# Editing a nanobody against an Alteromonadaceae HPt domain

Target, an HPt domain-containing protein from Alteromonadaceae: MVLDKQEALDRLGGNIDLLKMLVTKFVGDYQAIPQDINQFLAAGNTEEALRYVHSIKGAAANLGMHDLMQSAKVCEDNIRANNSLTDSEISELDNAYQAVVSASQQL

Starting nanobody, numbered sequentially along the chain: QVQLVESGGGLVQAGDSLRLSCAASGRKDKIFFMGWFRQAPGKERERVASIFWDVEFLDYADSVKGRFTISRDNAKRTLYLQMNTLKPEDTAVYYCAAFTFFFYLYWGQGTQVTVSS

The two are predicted to dock like this:
């Protein structure tokens, strides 16, 4: 599910205004996923790339963004295994993020 | 783990003031959001006042605008809520909440505010 509004609301005590503010901040913080990841990987900074996708995974879990959480988990696992990501893996993560952006406009 | 501890609640008369505190302790994870929430008997929890650290954005529920003031002390990692001109409808358990940089959400255990008419 792209954005489970009810699950996120339940976690936040039913507060829709808080959910809207947090989702807005999340969307703004992660608007440049391919650029950020490629910059970390090009610099050989595997630990920063891992922290970056781990942060996306944690945020997505707390905000009911299950598809994005799963895509971030895949990226996290692949960085741990391979010290890198493919262009396809980065694109799939960004696609999941863009789906969240679209869904957030219905809040 | 970040731990949030509220204090300053109590029983007061209509028209009185109270100041609530919420101290963050434990891990010193970077906090980007803190807020006060309340839950009256038989009602859903509602946001009272909140602050985003990065942009110093302050937001208040309509029912408390002009009466309540949120503020913070960064050195003490403490959030405050000054509640003036209290009304019986302000009676609730008041909770503090915080989001850290990785969007981990923490809640305090609450402090009771009771305003008698």
């Amino acid at each position: 599910m792209v954005l489970d509004k009810q699950e996120a609301l339940d976690r936040l005590g039913g507060n829709i205004d808080l959910l809207k503010m947090l989702v807005t901040k999340f969307v703004g913080d992660y608007q440049a996923i391919p650029q950020d990841i490629n910059q970390f990987l090009a610099a050989g900074n595997t630990e920063e790339a891992l922290r970056y996708v781990h942060s996306i995974k944690g945020a997505a879990a707390n905000l009911g963004m299950h598809d994005l959480m799963q895509s971030a988990k895949v990226c996290e696992d692949n960085i741990r295994a391979n010290n890198s990501l493919t262009d396809s893996e980065i694109s799939e993560l960004d696609n999941a993020y863009q789906a969240v952006v679209s869904a957030s406009q219905q809040l | 783990q970040v731990q949030l501890v509220e204090s300053g609640g109590g029983l007061v008369q209509a028209g009185d003031s109270l100041r609530l505190s919420c101290a963050a302790s434990g891990r010193k994870d970077k906090i980007f959001f803190m807020g006060w929430f309340r839950q009256a008997p038989g009602k859903e929890r509602e946001r009272v006042a909140s602050i985003f650290w990065d942009v110093e954005f302050l937001d208040y529920a309509d029912s408390v605008k002009g009466r309540f003031t949120i503020s913070r002390d960064n050195a003490k990692r403490t959030l405050y809520l000054q509640m003036n001109t209290l009304k019986p409808e302000d009676t609730a358990v008041y909770y503090c909440a915080a989001f850290t940089f990785f969007f981990y959400l923490y809640w305090g255990q609450g402090t009771q505010v009771t305003v008698s008419s």

All structures and effects described here came from computation, and none was measured experimentally.

## The binder's CDR loops

When D59V+F103V+Y104M+L105F was introduced into the starting nanobody, the predicted complex was weaker. The edits removed a CDR2 charge and rearranged the nonpolar side chains of CDR3. Neither design had a reliable placement on the target, so contacts offered no explanation.

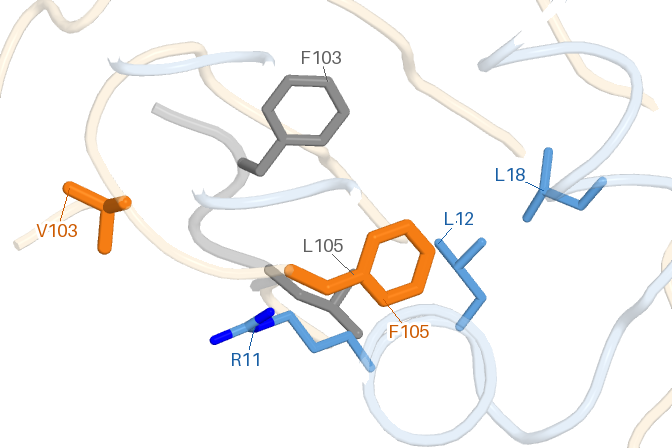
F103V and L105F near target R11, L12 and L18, with the old binder laid onto the new pose; old side chains are gray, new ones orange and target residues blue. Here and below, any dashes link polar atoms that lie close in one sampled model; the description keeps to bonds found in a majority of the models.

For F32V+F33I+F99Y+F103L, the predicted binding outlook was negative. Three rings in CDR1 and CDR3 became aliphatic side chains and a fourth gained a hydroxyl, but the binding geometry stayed uncertain.

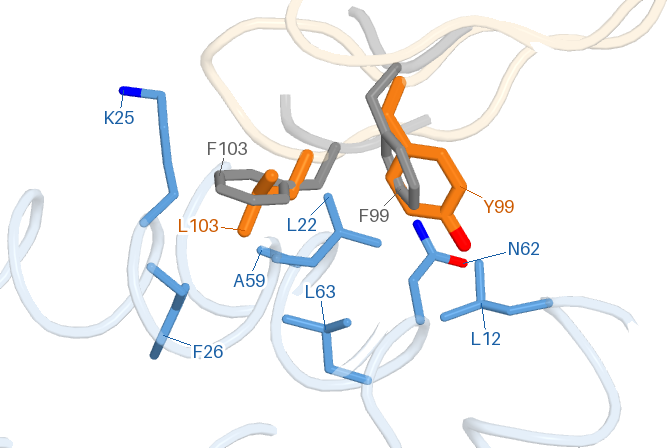
F103L and F99Y near target L22, K25, F26 and L63.

Modelled binding deteriorated after F57Y+F99H. This candidate put more polar rings into CDR2 and CDR3, again without yielding dependable contacts.

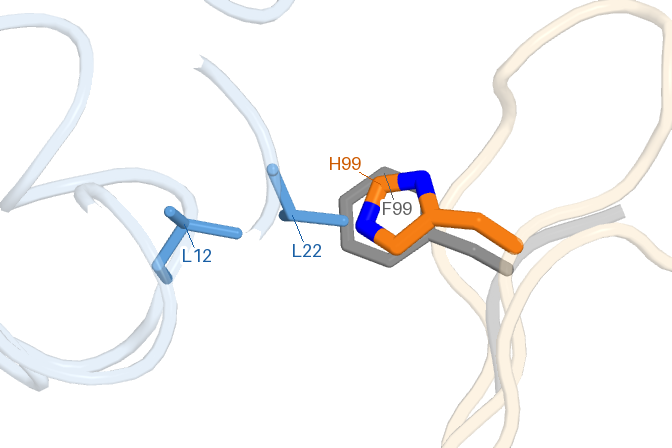
F99H near target L12 and L22.

With D54L+L105I, the computed complex was weaker. CDR2 lost an acid and a CDR3 leucine gave way to its isomer; the placement remained unresolved.

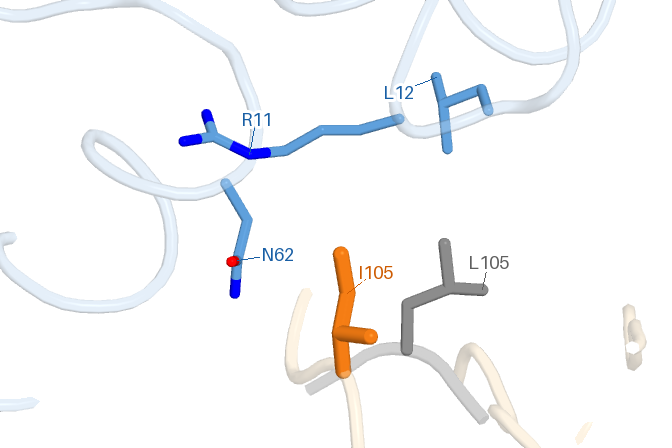
L105I near target R11, L12 and N62.

The candidate F32I+F52Y+D59N+F99N had a poorer predicted outlook than the start. It removed two rings, added a hydroxyl and neutralized a charge across the three CDRs, with no trustworthy model to show which mattered.

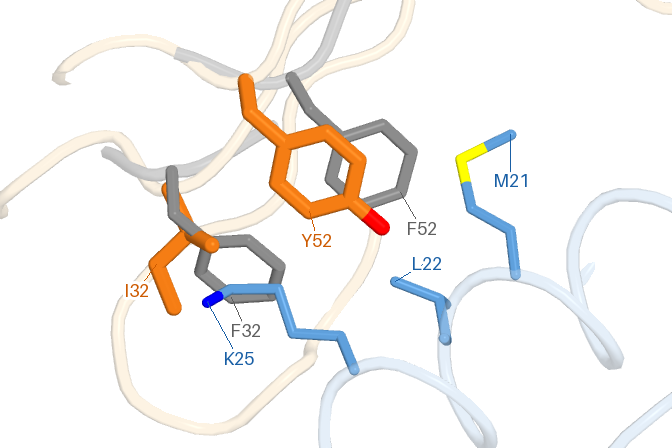
F52Y and F32I near target M21, L22 and K25.

After F33Y+F99W+F102L+F103Y, expected binding declined. Three of these CDR1 and CDR3 positions became bulkier and one lost its ring, and the binder still found no clear seat.

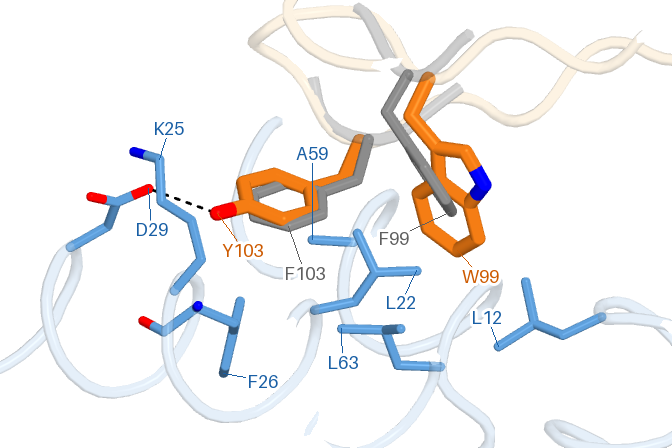
F103Y and F99W near target L12, L22, F26 and A59.

Introducing S50G+F52R+Y104D+L105K gave a weaker predicted complex. Three charges replaced largely nonpolar side chains in CDR2 and CDR3, but no interpretable interface emerged. The starting design remained the current lead.

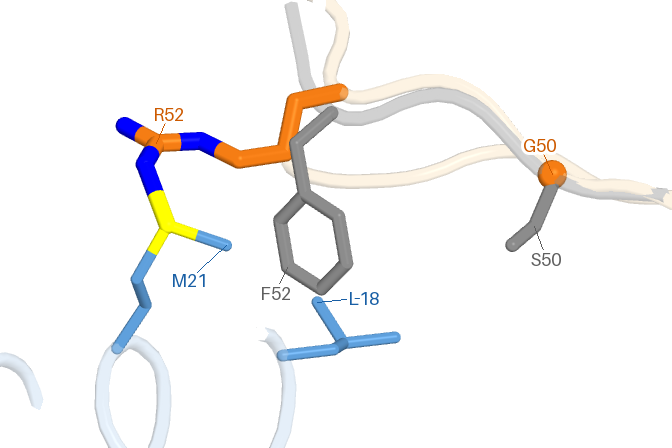
F52R and S50G near target L18 and M21, with the old binder laid onto the new pose.

## Around target L22

For F99V+F102D, the predicted binding outlook was strongly positive, and this candidate became the current lead. A well-defined complex appeared, with CDR3 residue V99 resting against target L22 and D102 making a backbone hydrogen bond to target N62. A compact valine may have fitted where the rings and the polar asparagine tried at 99 had not, although the two edits were not separated.

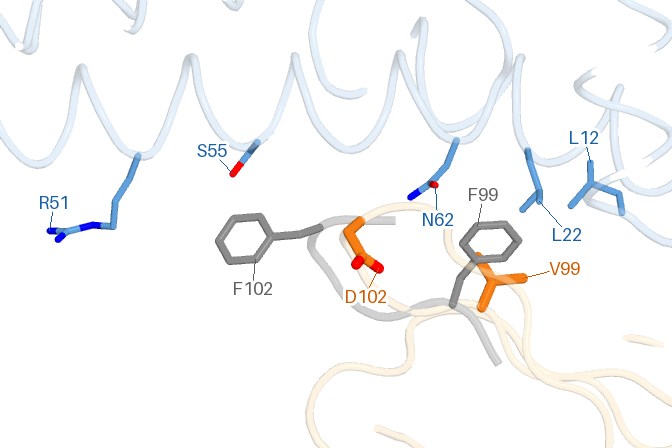
F102D and F99V near target L12, L22, S55 and N62.

Modelled binding improved after F32I alone, which was carried forward. In CDR1, F32 had leaned on target L22 and K25, whereas I32 made no persistent contact. Binder F101 now reached target S55 and D102 reached target G58, while framework residues F37 and R45 let go of target N15. Removing the ring perhaps allowed the binder to settle differently. The same edit had appeared in an earlier losing candidate, so its value seemed to depend on the surrounding sequence.

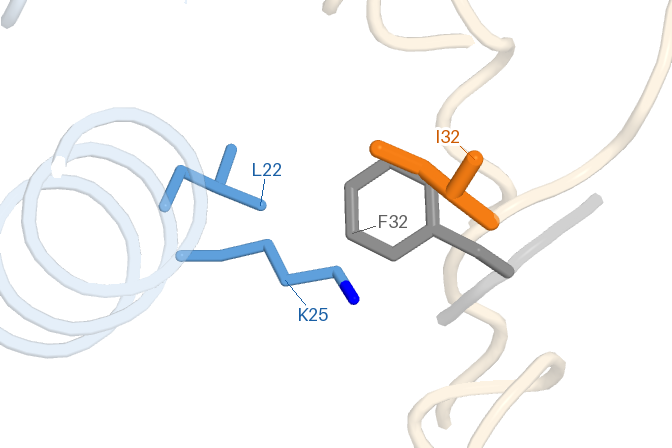
F32I near target L22 and K25.

## The L18–M21 patch and the N62 side of the target

When F33L+D102H+Y104Q+L105M was introduced, the predicted complex was much weaker. In CDR1, F33 had lain against target L18 and M21, but leucine only grazed them and L22. Framework R47 also lost its salt bridge to target D17. The new CDR3 residues kept the old contacts, with H102 adding target S55, so the loss may have arisen around binder positions 33 and 47.

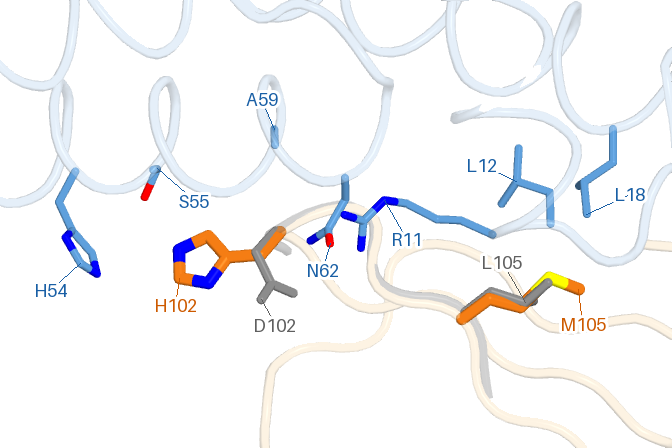
D102H and L105M near target L12, L18, S55 and N62.

The computed outlook for F33Q+D59Y+D102Q+Y104I was strongly negative, and the binder no longer had a reliable placement. Binder D59 had made no lasting contact, while D102 and Y104 had both met target N62. Polar glutamine at 33 was plausibly a poor partner for nonpolar target L18 and M21, but the blame could not be assigned.

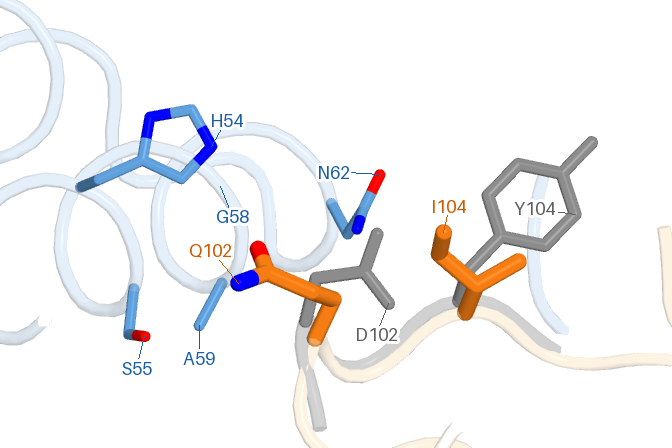
D102Q and Y104I near target G58, A59 and N62.

After S50Y+V99F+D102S+L105D, predicted binding deteriorated sharply and the defined complex again disappeared. Larger side chains replaced binder S50, which had brushed target M21, and V99, which had sat against target L22. An acid replaced L105, previously in contact with target L12 and L18. Either crowding or a charge beside those leucines could have been responsible.

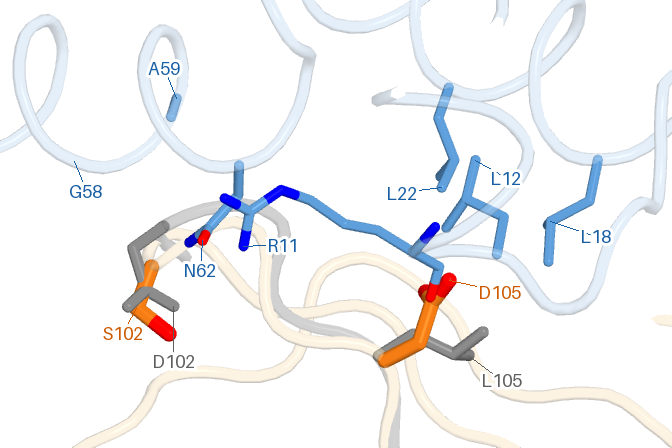
L105D and D102S near target L12, L18 and N62, with the variant laid onto the earlier design's pose.

With F33M+D54E, the modelled complex was far weaker. Methionine kept target L18 but lost M21. In CDR2, D54 had formed a salt bridge with target K25, which the longer glutamate did not sustain despite its identical charge. Either loss might have contributed.

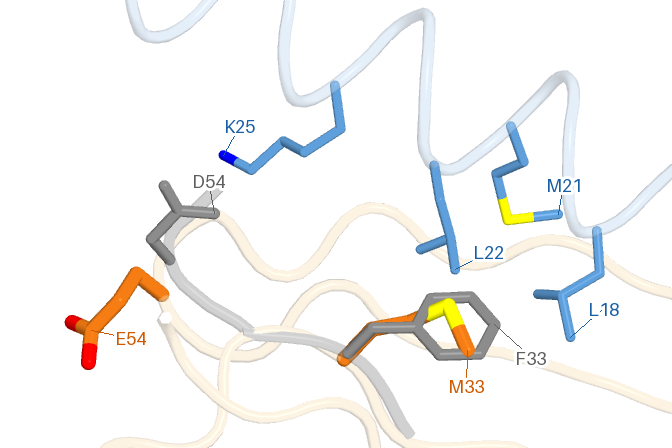
F33M and D54E near target L18, M21 and K25.

The CDR3 candidate F101R+L105Q had a much poorer predicted outlook than the current lead. Arginine lost the contact with target S55, glutamine kept target L12 but not L18, and D102 left target G58. Framework F37 and W107 gained target N15 and L12, respectively, without rescuing the design. Making two nonpolar positions polar may have been costly, though neither edit was tested alone.

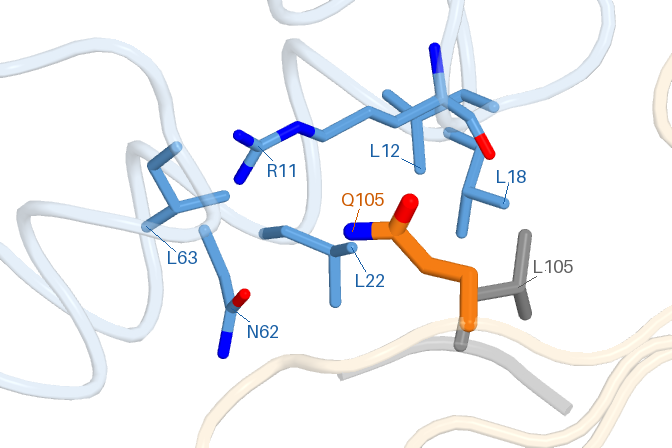
L105Q near target R11, L12 and L18.

Expected binding declined after F33Y. Tyrosine covered target L18 and M21 as phenylalanine had, but binder F101 lost target S55. The added hydroxyl may have suited this nonpolar patch poorly. Together with the leucine, glutamine and methionine candidates, this suggested a preference for an unsubstituted aromatic ring.

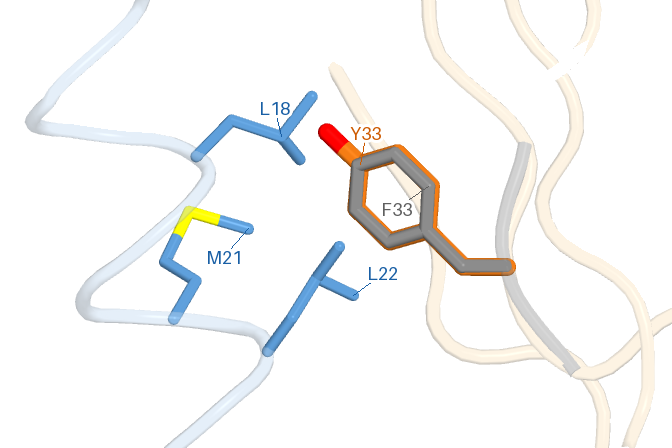
F33Y near target L18, M21 and L22.

## CDR2 and CDR3 along the target helices

When F52W+V55T+Y104A+L105A was introduced, the predicted complex was tighter, and this candidate became the current lead. In CDR2, W52 kept the phenylalanine's contacts with target M21 and K25 and added L22; binder position 55 made no steady contact before or after. In CDR3, A104 only skimmed target N62, and A105 retained target L12 but not L18. Binder F101 and D102 left target S55 and G58.

Meanwhile the framework engaged: F37 met target N15, R45 made a backbone hydrogen bond to it, and W107 hydrogen-bonded to the backbone of target L12. The broader ring may have covered more nonpolar surface while the alanines let the framework approach, but no edit was isolated.

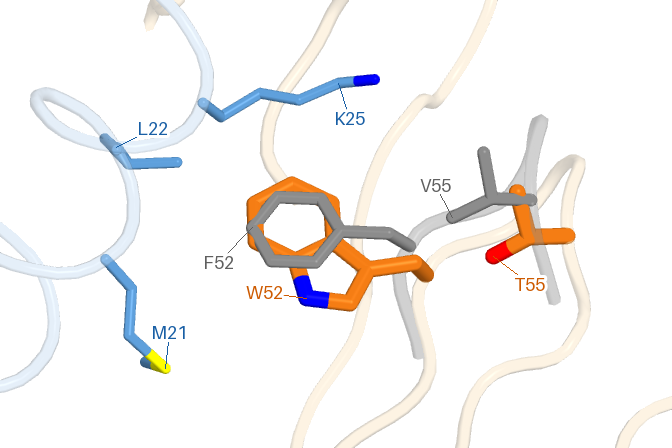
F52W and V55T near target M21, L22 and K25.

For D102L, the predicted binding outlook was neutral, and the current lead kept D102. Leucine preserved the backbone hydrogen bond to target N62 and added contact with target S55. The acidic side chain therefore seemed dispensable, as would be expected for a bond made through the main chain.

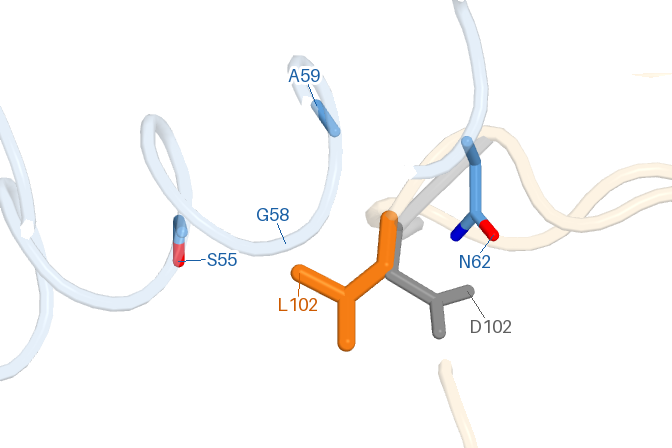
D102L near target S55, G58 and N62.

Modelled binding deteriorated greatly after F103I. In CDR3, F103 had touched target L22, K25, F26, A59 and L63. Isoleucine kept L22, A59 and L63 and added N62, but lost K25 and F26. The smaller, branched side chain probably could not span this mostly hydrophobic site or replace the ring's contact with the target's F26.

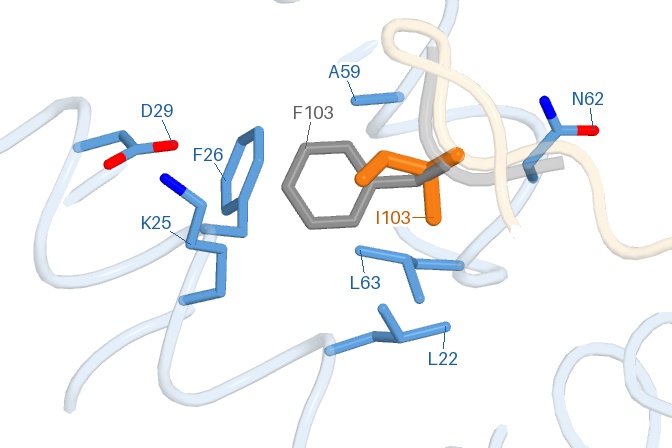
F103I near target L22, K25, F26, A59 and L63.

## The whole interface

The best design carried F32I+F52W+V55T+F99V+F102D+Y104A+L105A. It was predicted to bind far better than the start, with a confidently modelled interface.

Final sequence: QVQLVESGGGLVQAGDSLRLSCAASGRKDKIIFMGWFRQAPGKERERVASIWWDTEFLDYADSVKGRFTISRDNAKRTLYLQMNTLKPEDTAVYYCAAVTFDFAAYWGQGTQVTVSS

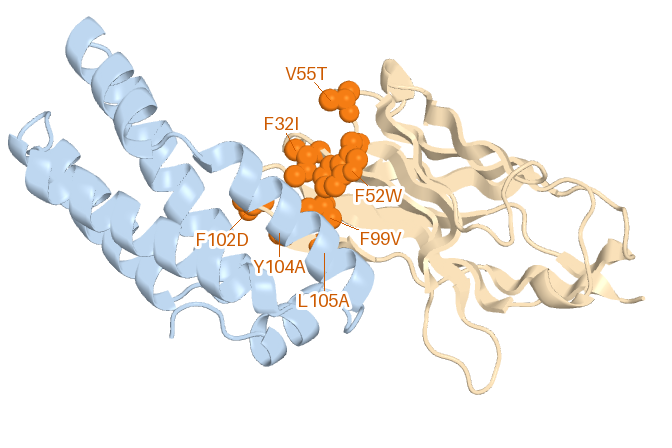
The final complex, with the target pale blue, the binder pale orange and side chains differing from the start as orange spheres.

The predictions favored three binder rings on the target's nonpolar helical surface: F103 reaching from L22 and F26 to A59 and L63, F33 over L18 and M21, and W52 across M21, L22 and K25. Single edits supported the two phenylalanines, whereas the tryptophan's support came from a combination. More aromatic bulk was not favored everywhere, since the best design had isoleucine at 32, compact V99 against target L22, and alanines at 104 and 105.

Polar contacts completed the modelled interface: binder R47 paired with target D17, R45 bonded to target N15, W107 to the backbone of target L12, and position 102 to target N62, with aspartate or leucine serving about equally. The predictions argued most directly against swapping the ring at 103 for isoleucine or adding a hydroxyl at 33. More tentatively, they disfavored non-aromatic residues at 33, rings at 99, and charged or polar side chains at 101 and 105.